Sequence changes at the interface of an antibody Fv and a bacterial cytochrome c

The starting design is an antibody Fv modelled against a bacterial cytochrome c, with its binding loops gathered around a helix near the target's amino terminus and the loops beside it.

Target sequence: MDRGVIIYEDFCMNCHLVDGEGVENVIPPLALSDFLMKNREESLKVVKFGQSGKIVVNGKTYNGTMTAMGLTGQEIADVMNYITNSFGNSNAIKFTEQEVLKIEK

Starting design: VH: EVQLVQSGAEVKKPGSSVKVSCKASGGTFRFSVISWVRQAPGQGLEWMGGILPIARLTNYAQKFQGRVTITADESTSTAYMELSSLRSEDTAVYYCARRRSSRPERGSISWGQGTLVTVSS VL: NFMLTQPHSVSESPGKTVTISCTRSSGGGRGNILYWYQQRPGSAPTTVIYRGITPPSGVPDRFSGSIDSSSNSASLTISGLKTEDEADYYCQSFGEYPFDWVFGGGTKLTVL

A model of the two together, with the target as the first chain:
Amino acid sequence: MDRGVIIYEDFCMNCHLVDGEGVENVIPPLALSDFLMKNREESLKVVKFGQSGKIVVNGKTYNGTMTAMGLTGQEIADVMNYITNSFGNSNAIKFTEQEVLKIEK
Amino acid sequence: EVQLVQSGAEVKKPGSSVKVSCKASGGTFRFSVISWVRQAPGQGLEWMGGILPIARLTNYAQKFQGRVTITADESTSTAYMELSSLRSEDTAVYYCARRRSSRPERGSISWGQGTLVTVSS
Amino acid sequence: NFMLTQPHSVSESPGKTVTISCTRSSGGGRGNILYWYQQRPGSAPTTVIYRGITPPSGVPDRFSGSIDSSSNSASLTISGLKTEDEADYYCQSFGEYPFDWVFGGGTKLTVL
């Protein structure tokens, strides 16, 4: 059983959609996302604490709000492992609950 | 915890329009999918369309394309469904349903109480 | 663009087990995200299974679901049938677009 898939489907898929494609000009993609794959700590902060304001993903600017979803540290690690190894992404460095717990605003 | 409360029953004449509201409480409205489903007397559930409020992304069943408009107001946490050019066969109970993406009932779907719309001359 | 096919009706005696099928047409749809709803006469539907398998909080664990991806089918199983389980049951899944819902035609369960 893949815990990360369950977390994605329950908390993320309404907005980021089935294949992590997002919504053009509104919701950034997770699929082949330079922000996600090149900014490990910042990506953890987005999921743990939410995000508002401008970010750049694959050369496009997004300026919206993603509210923190209230995930536990383990749930964040699980979903991050899923999304960084799905949708065309590949990540060899596993996320752990301990890494998530150390993240500060 | 989370409830969907719909507007009251309506009686409409053929050719008119109806707008049904669905107020959501609890959870994060803008990240929920709100769907509209109707049920004619003695019939099954029929999906009409849905909306993702944050993106204002709508999708409509082909049968209703051109007659239905679904909107959302984030400030009041309320979704609306408007059906135009009403006919007698549009007599049905109209439901809203919400798929949440927040605790405690993550990924679950809840239903409004239903709104009876009667179309008669 | 697929259809979900359910038997029109099923019946079984109290205390027994019933299984209601939901079959997706070939070439359609994705995924294992499927819901089951119970609707008693005069009432709104209520969710009895989400994600094809799990009853939500407050739904008795004698309600269970299963998914067979190889045959594009799902089943709702109700064990220890009670007369209060007599209702219409609908399966629902998502189409190829994330906000595109597809309902089965419904199954009338009679408990006799």

Numbering is sequential along each chain. Binder residues are marked VH or VL, and unmarked residues belong to the target. All structures and effects of sequence changes described here are computed predictions, not measurements.

Asn14 lies at the centre of the site, hydrogen bonded to VH Arg99 and the backbone of VH Phe31, and flanked by VH Val33 and VH Ser101. VH Phe31 and VH Leu52 cover Cys15. Arginines meet the surrounding acids: VL Arg51 pairs with Glu9 and Asp10, VH Arg103 with Glu75, VH Arg106 with Asp10 and Glu75, and VL Arg30 with Asp19. Each round is compared with the parent sequence, the best design up to that point.

Round 1 makes VL Pro98Phe, and one would expect this variant to bind far more weakly than the parent sequence. The proline, in CDR-L3, rests against Leu17. With phenylalanine the Fv cannot be placed reliably on the target, so no new contacts are available to explain the loss.

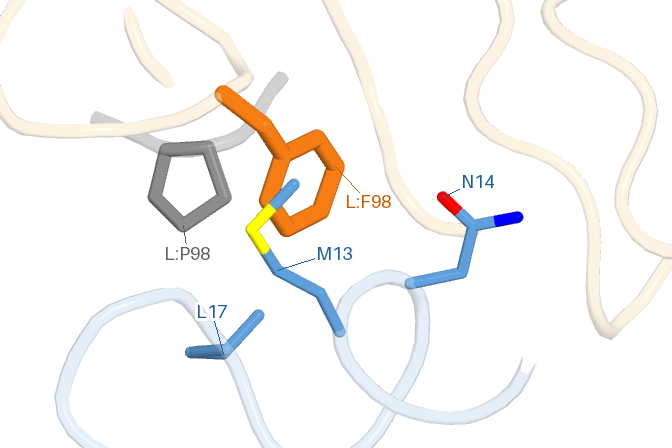
VL Pro98Phe near Met13, Asn14 and Leu17, with the old side chain in gray, the new one in orange and target residues in blue. Here and below, any dashes link polar atoms that lie close in one sampled model; the discussion ignores those that don't recur across predictions.

In round 2, after VH Leu52Tyr and VH Ser101Asp, predicted binding is greatly reduced. The leucine lies against Cys15 and the serine against Phe11 and Asn14, whereas the variant has no dependable binding geometry. A larger ring may crowd Cys15, or a carboxylate may be unwelcome beside the acidic helix; the two effects cannot be separated.

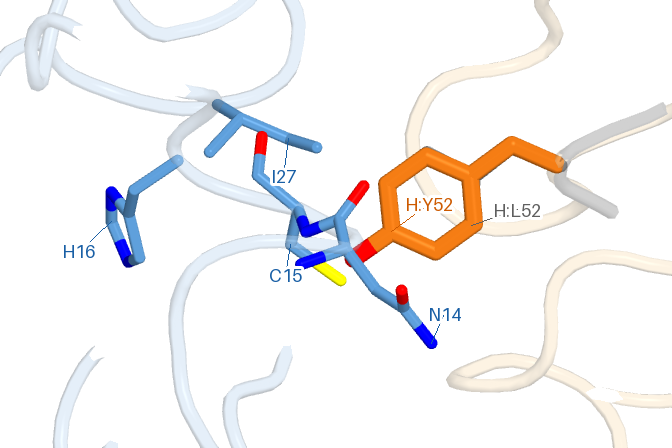
VH Leu52Tyr near Asn14, Cys15, His16 and Ile27, with the variant laid onto the earlier design's pose.

In round 3, VH Ser102Gly yields a tighter predicted binder. The serine only grazes Phe11, but the glycine forms a backbone-to-backbone hydrogen bond with Asp10. Lacking a side chain, glycine probably lets CDR-H3 turn or approach the helix more closely. Although VL Pro98 eases away from Leu17, the change is carried into the parent sequence.

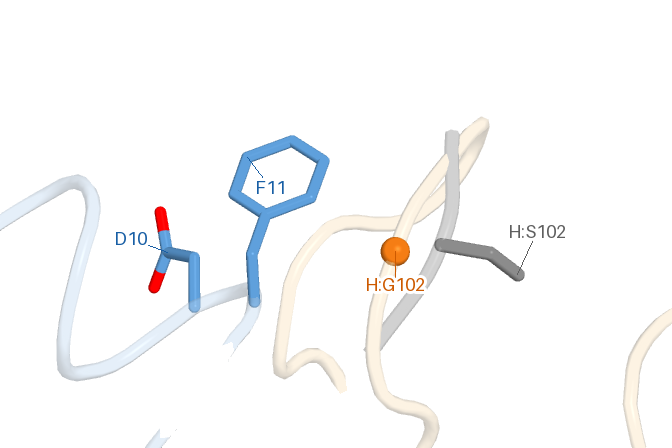
VH Ser102Gly beside Asp10 and Phe11.

For round 4, VH Arg99Glu with VH Arg100Glu, the computed binding outlook is strongly negative. VH Arg99 bonds to Asn14 and the Glu9 backbone, while its replacement merely brushes Asn14. VH position 100 loses its faint contacts, and the bonds from VH Phe31 and VL Tyr97 to Asn14 also disappear. Reversing both charges near Glu9 and Asp10 plausibly repels the loop and unsettles this network.

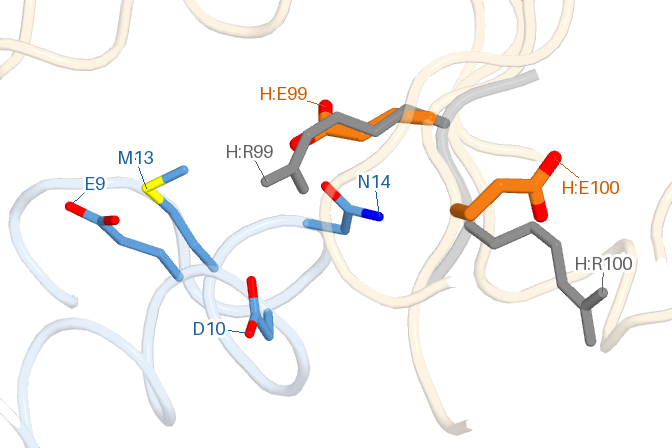
VH Arg99Glu and VH Arg100Glu with Glu9, Asp10, Met13 and Asn14.

If VH Arg106His and VL Arg30Lys are made, as in round 5, binding is predicted to be comparable. Histidine stays against Asp10 and Phe11 without the arginine's salt bridge to Asp10, and lysine gives up the contact with Val18. Neither lost interaction appears essential. The parent sequence stands.

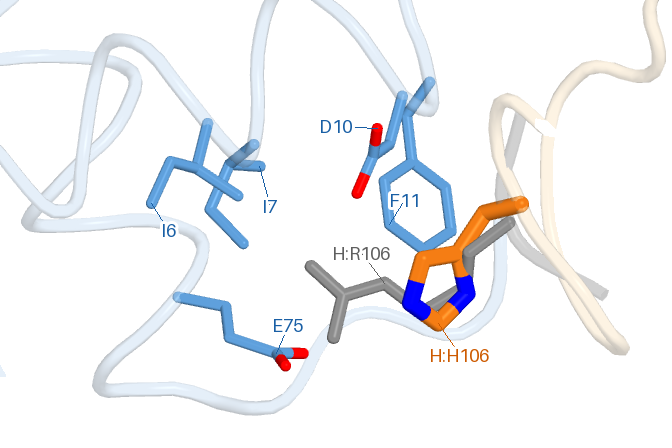
VH Arg106His with Ile6, Ile7, Asp10, Phe11 and Glu75.

Round 6 combines VH Ile54Trp and VL Arg51Tyr, and one would expect the variant to bind about as tightly as the parent sequence. The tryptophan, like the isoleucine, only skims the target. The tyrosine exchanges salt bridges to Glu9 and Asp10 for packing and hydrogen bonds with the same residues, suggesting that a neutral donor can also serve these acids. Neither change is kept.

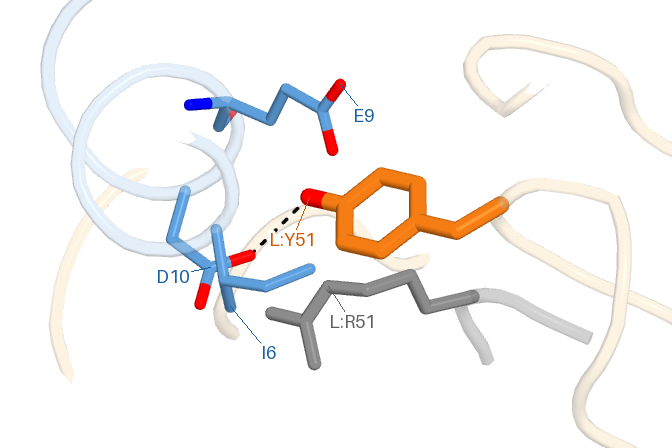
VL Arg51Tyr with Ile6, Glu9 and Asp10.

In round 7, after VH Ser32Thr and VH Leu52Asp, predicted binding falls sharply. Both original residues lightly touch Asn14, the leucine also reaching Cys15, and the variant finds no well-defined placement. The cost of shielding a carboxylate from water near Cys15 is a possible cause, though the threonine may contribute.

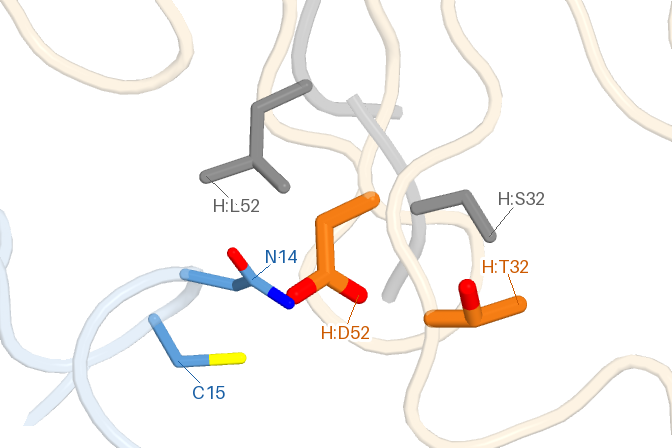
VH Leu52Asp and VH Ser32Thr with Asn14 and Cys15.

In round 8, VH Thr28Ile yields a binder predicted to be roughly equivalent to the parent sequence. Threonine makes no lasting contact, and isoleucine just reaches Thr67. The position seems too peripheral for added hydrophobic surface to matter, and the change is dropped.

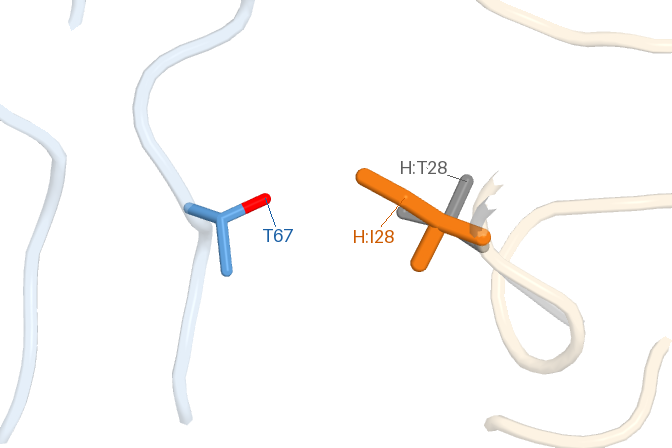
VH Thr28Ile near Thr67.

For round 9, VL Arg30Gln, the computed outlook is neutral. Arginine lies against Val18, while glutamine makes only glancing contact with Val18 and Asp19, and VL Pro98 returns to Leu17. Positive charge appears dispensable here, but the parent sequence stays as it is.

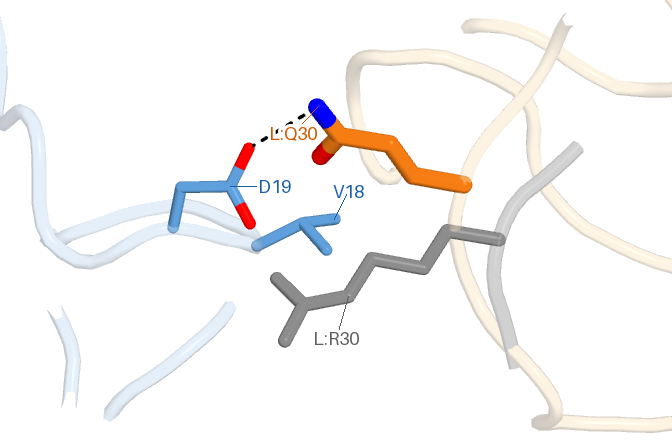
VL Arg30Gln with Val18 and Asp19.

With VH Arg99Tyr and VH Arg103Phe, in round 10, binding is predicted to be far poorer. In the parent sequence VH Arg99 bonds to Glu9 and Asn14, while VH Arg103 lies along Phe11, bonds to the Gly70 backbone and pairs with Glu75. The variant cannot be positioned with confidence. Rigid, uncharged rings presumably cannot reproduce these polar links, although either change could dominate.

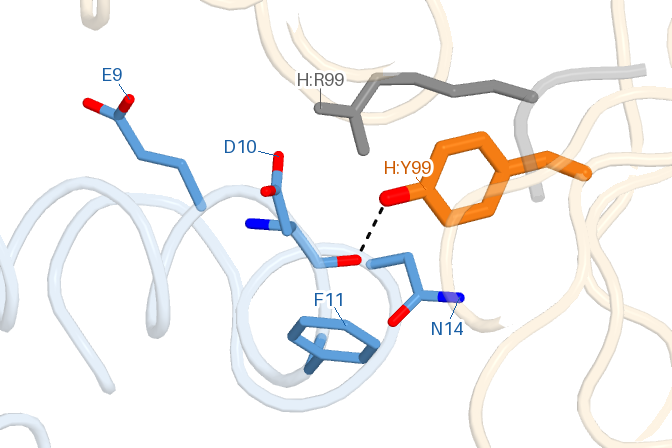
VH Arg99Tyr with Glu9, Asp10, Phe11 and Asn14.

Round 11 makes VH Gly102Ala, and one would expect much weaker binding. The glycine backbone bonds to Asp10, and adding a single methyl group leaves no reliable complex. Since serine also fares worse than glycine, the position probably lacks room for a side chain or needs a backbone conformation that glycine adopts most easily.

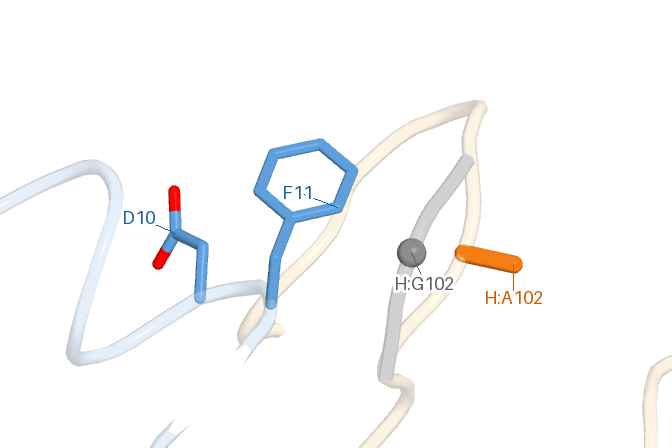
VH Gly102Ala beside Asp10 and Phe11.

In round 12, after VH Phe31Val and VH Arg106Tyr, predicted binding is reduced. Valine still meets Cys15 but loses the backbone hydrogen bond to Asn14. Tyrosine remains against Asp10 and Phe11 without the salt bridge. Because loss of that bridge is tolerated in round 5, suspicion falls on the valine, though neither change is tested alone.

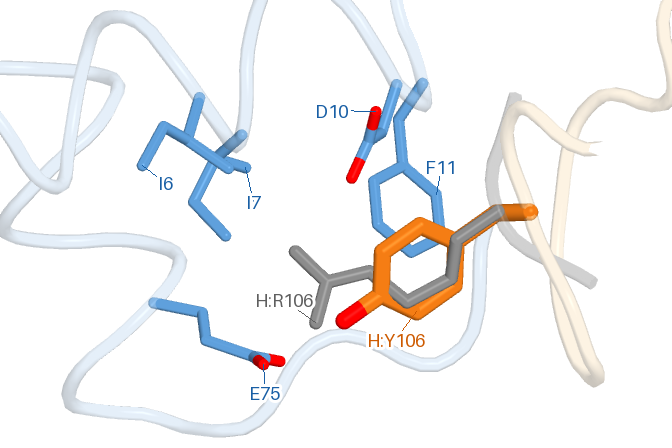
VH Arg106Tyr with Ile6, Ile7, Asp10, Phe11 and Glu75.

In round 13, VL Arg30Ala with VL Pro98Tyr yields a looser predicted binder. Alanine no longer reaches Val18. Tyrosine meets Leu17 more fully than proline does, but neighbouring VL Tyr97 loses its contact with Met13 and its hydrogen bond to Asn14. Those losses may outweigh the added packing.

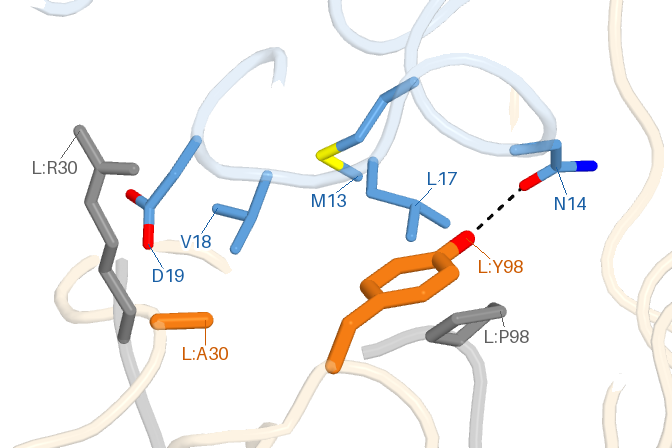
VL Arg30Ala and VL Pro98Tyr with Met13, Asn14, Leu17, Val18 and Asp19.

For round 14, VH Arg99Lys with VL Thr54Lys, the computed outlook is positive. VH Lys99 keeps the hydrogen bonds to Asn14 and releases the Glu9 backbone, while VH Leu52 settles against Cys15. The slimmer cation may fit better beside Asn14. VL position 54 has no persistent contact before or after, although its new charge could attract the acidic target from a distance. Both changes enter the parent sequence.

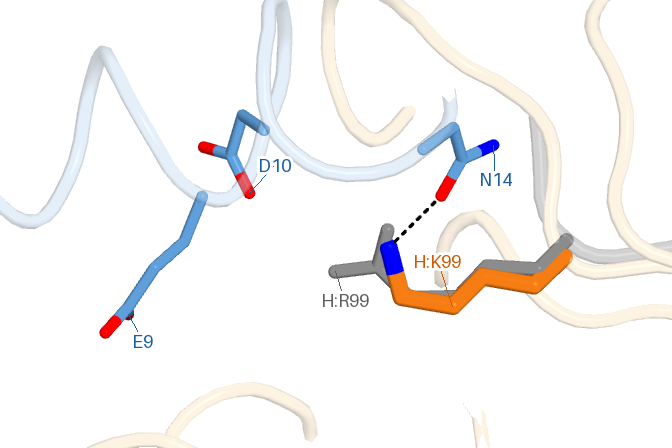
VH Arg99Lys with Glu9, Asp10 and Asn14.

If VH Lys99Arg and VL Gly28Ser are made, as in round 15, binding is predicted to be poorer. Arginine regains the Glu9 backbone, but VH Leu52 withdraws from Cys15 and VH Arg103 loses its bond to Gly70. Neither residue at VL position 28 holds a target contact. Together with round 14, this suggests a preference for VH Lys99, although a second change accompanies each comparison.

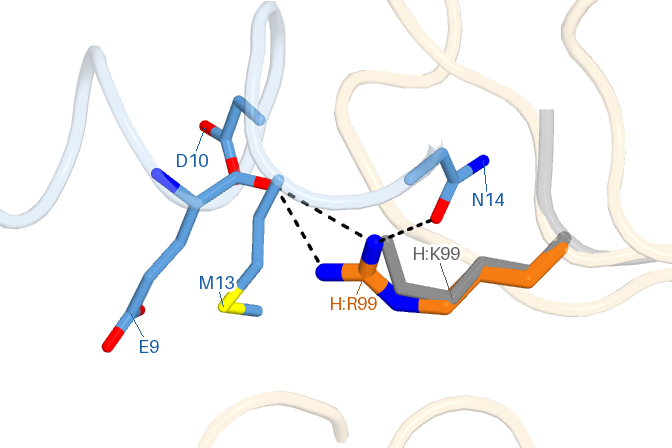
VH Lys99Arg with Glu9, Asp10, Met13 and Asn14.

Round 16 makes VL Pro98Phe again, and one would expect this variant to bind about as tightly as the parent sequence. The proline touches Leu17, whereas the phenyl ring lies against Met13 and Asn14. The contrast with round 1 suggests that the intervening changes let the interface accommodate the ring. With no clear gain, proline is retained.

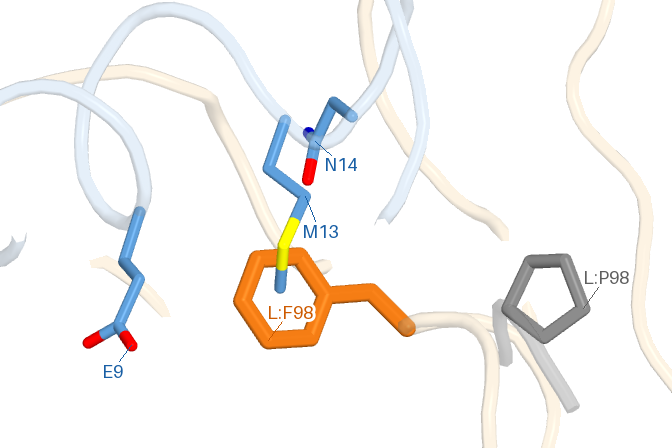
VL Pro98Phe near Glu9, Met13 and Asn14, with the old binder laid onto the new pose.

In round 17, after VH Leu52Thr, predicted binding is greatly reduced. Leucine covers Asn14 and Cys15, while the shorter, more polar threonine scarcely reaches Asn14. This isolated change argues that the leucine's nonpolar fit matters, consistent with the losses in the paired changes that place tyrosine or aspartate here.

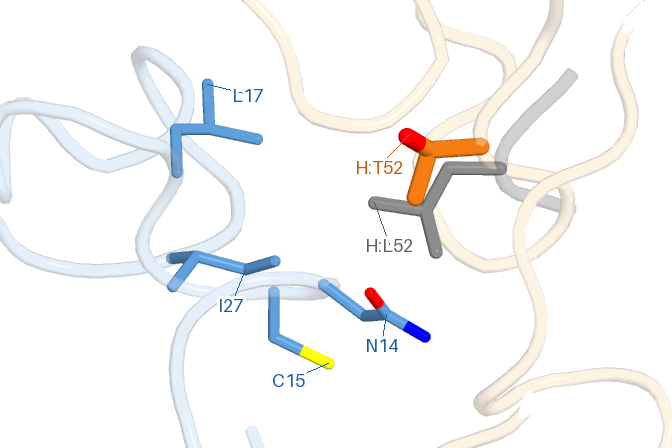
VH Leu52Thr with Asn14, Cys15, Leu17 and Ile27.

The best design overall is that of round 14, carrying VH Ser102Gly, VH Arg99Lys and VL Thr54Lys. It is predicted to bind far better than the starting design, and its interface is modelled with moderate confidence.

Final design: VH: EVQLVQSGAEVKKPGSSVKVSCKASGGTFRFSVISWVRQAPGQGLEWMGGILPIARLTNYAQKFQGRVTITADESTSTAYMELSSLRSEDTAVYYCARKRSGRPERGSISWGQGTLVTVSS VL: NFMLTQPHSVSESPGKTVTISCTRSSGGGRGNILYWYQQRPGSAPTTVIYRGIKPPSGVPDRFSGSIDSSSNSASLTISGLKTEDEADYYCQSFGEYPFDWVFGGGTKLTVL

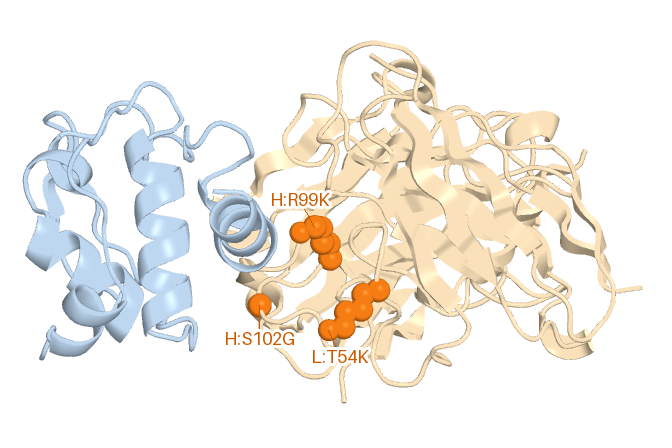
The whole final complex, with the target in pale blue, the binder in pale orange and side chains that differ from the start as orange spheres.

The predictions favor a binder that encloses Asn14 and Cys15 and offers cations or hydrogen bond donors to the nearby acids. The clearest preferences are glycine at VH 102, whose backbone meets Asp10, and leucine at VH 52, over Asn14 and Cys15. Paired changes give less direct support for lysine at VH 99, arginine at VH 103 spanning Phe11, Gly70 and Glu75, and phenylalanine at VH 31. VL 51 engages Glu9 and Asp10 as either arginine or tyrosine. VH 28, VH 106 and VL 30 allow some variation, while tolerance of a ring at VL 98 depends on the rest of the sequence.

The predictions disfavor a side chain at VH 102, acidic residues at VH 99 to 101, aromatic replacement of the cations at VH 99 and VH 103 together, and short polar or bulky substitutes at VH 52. Preserving the close fit around Asn14 appears to matter more than keeping every salt bridge.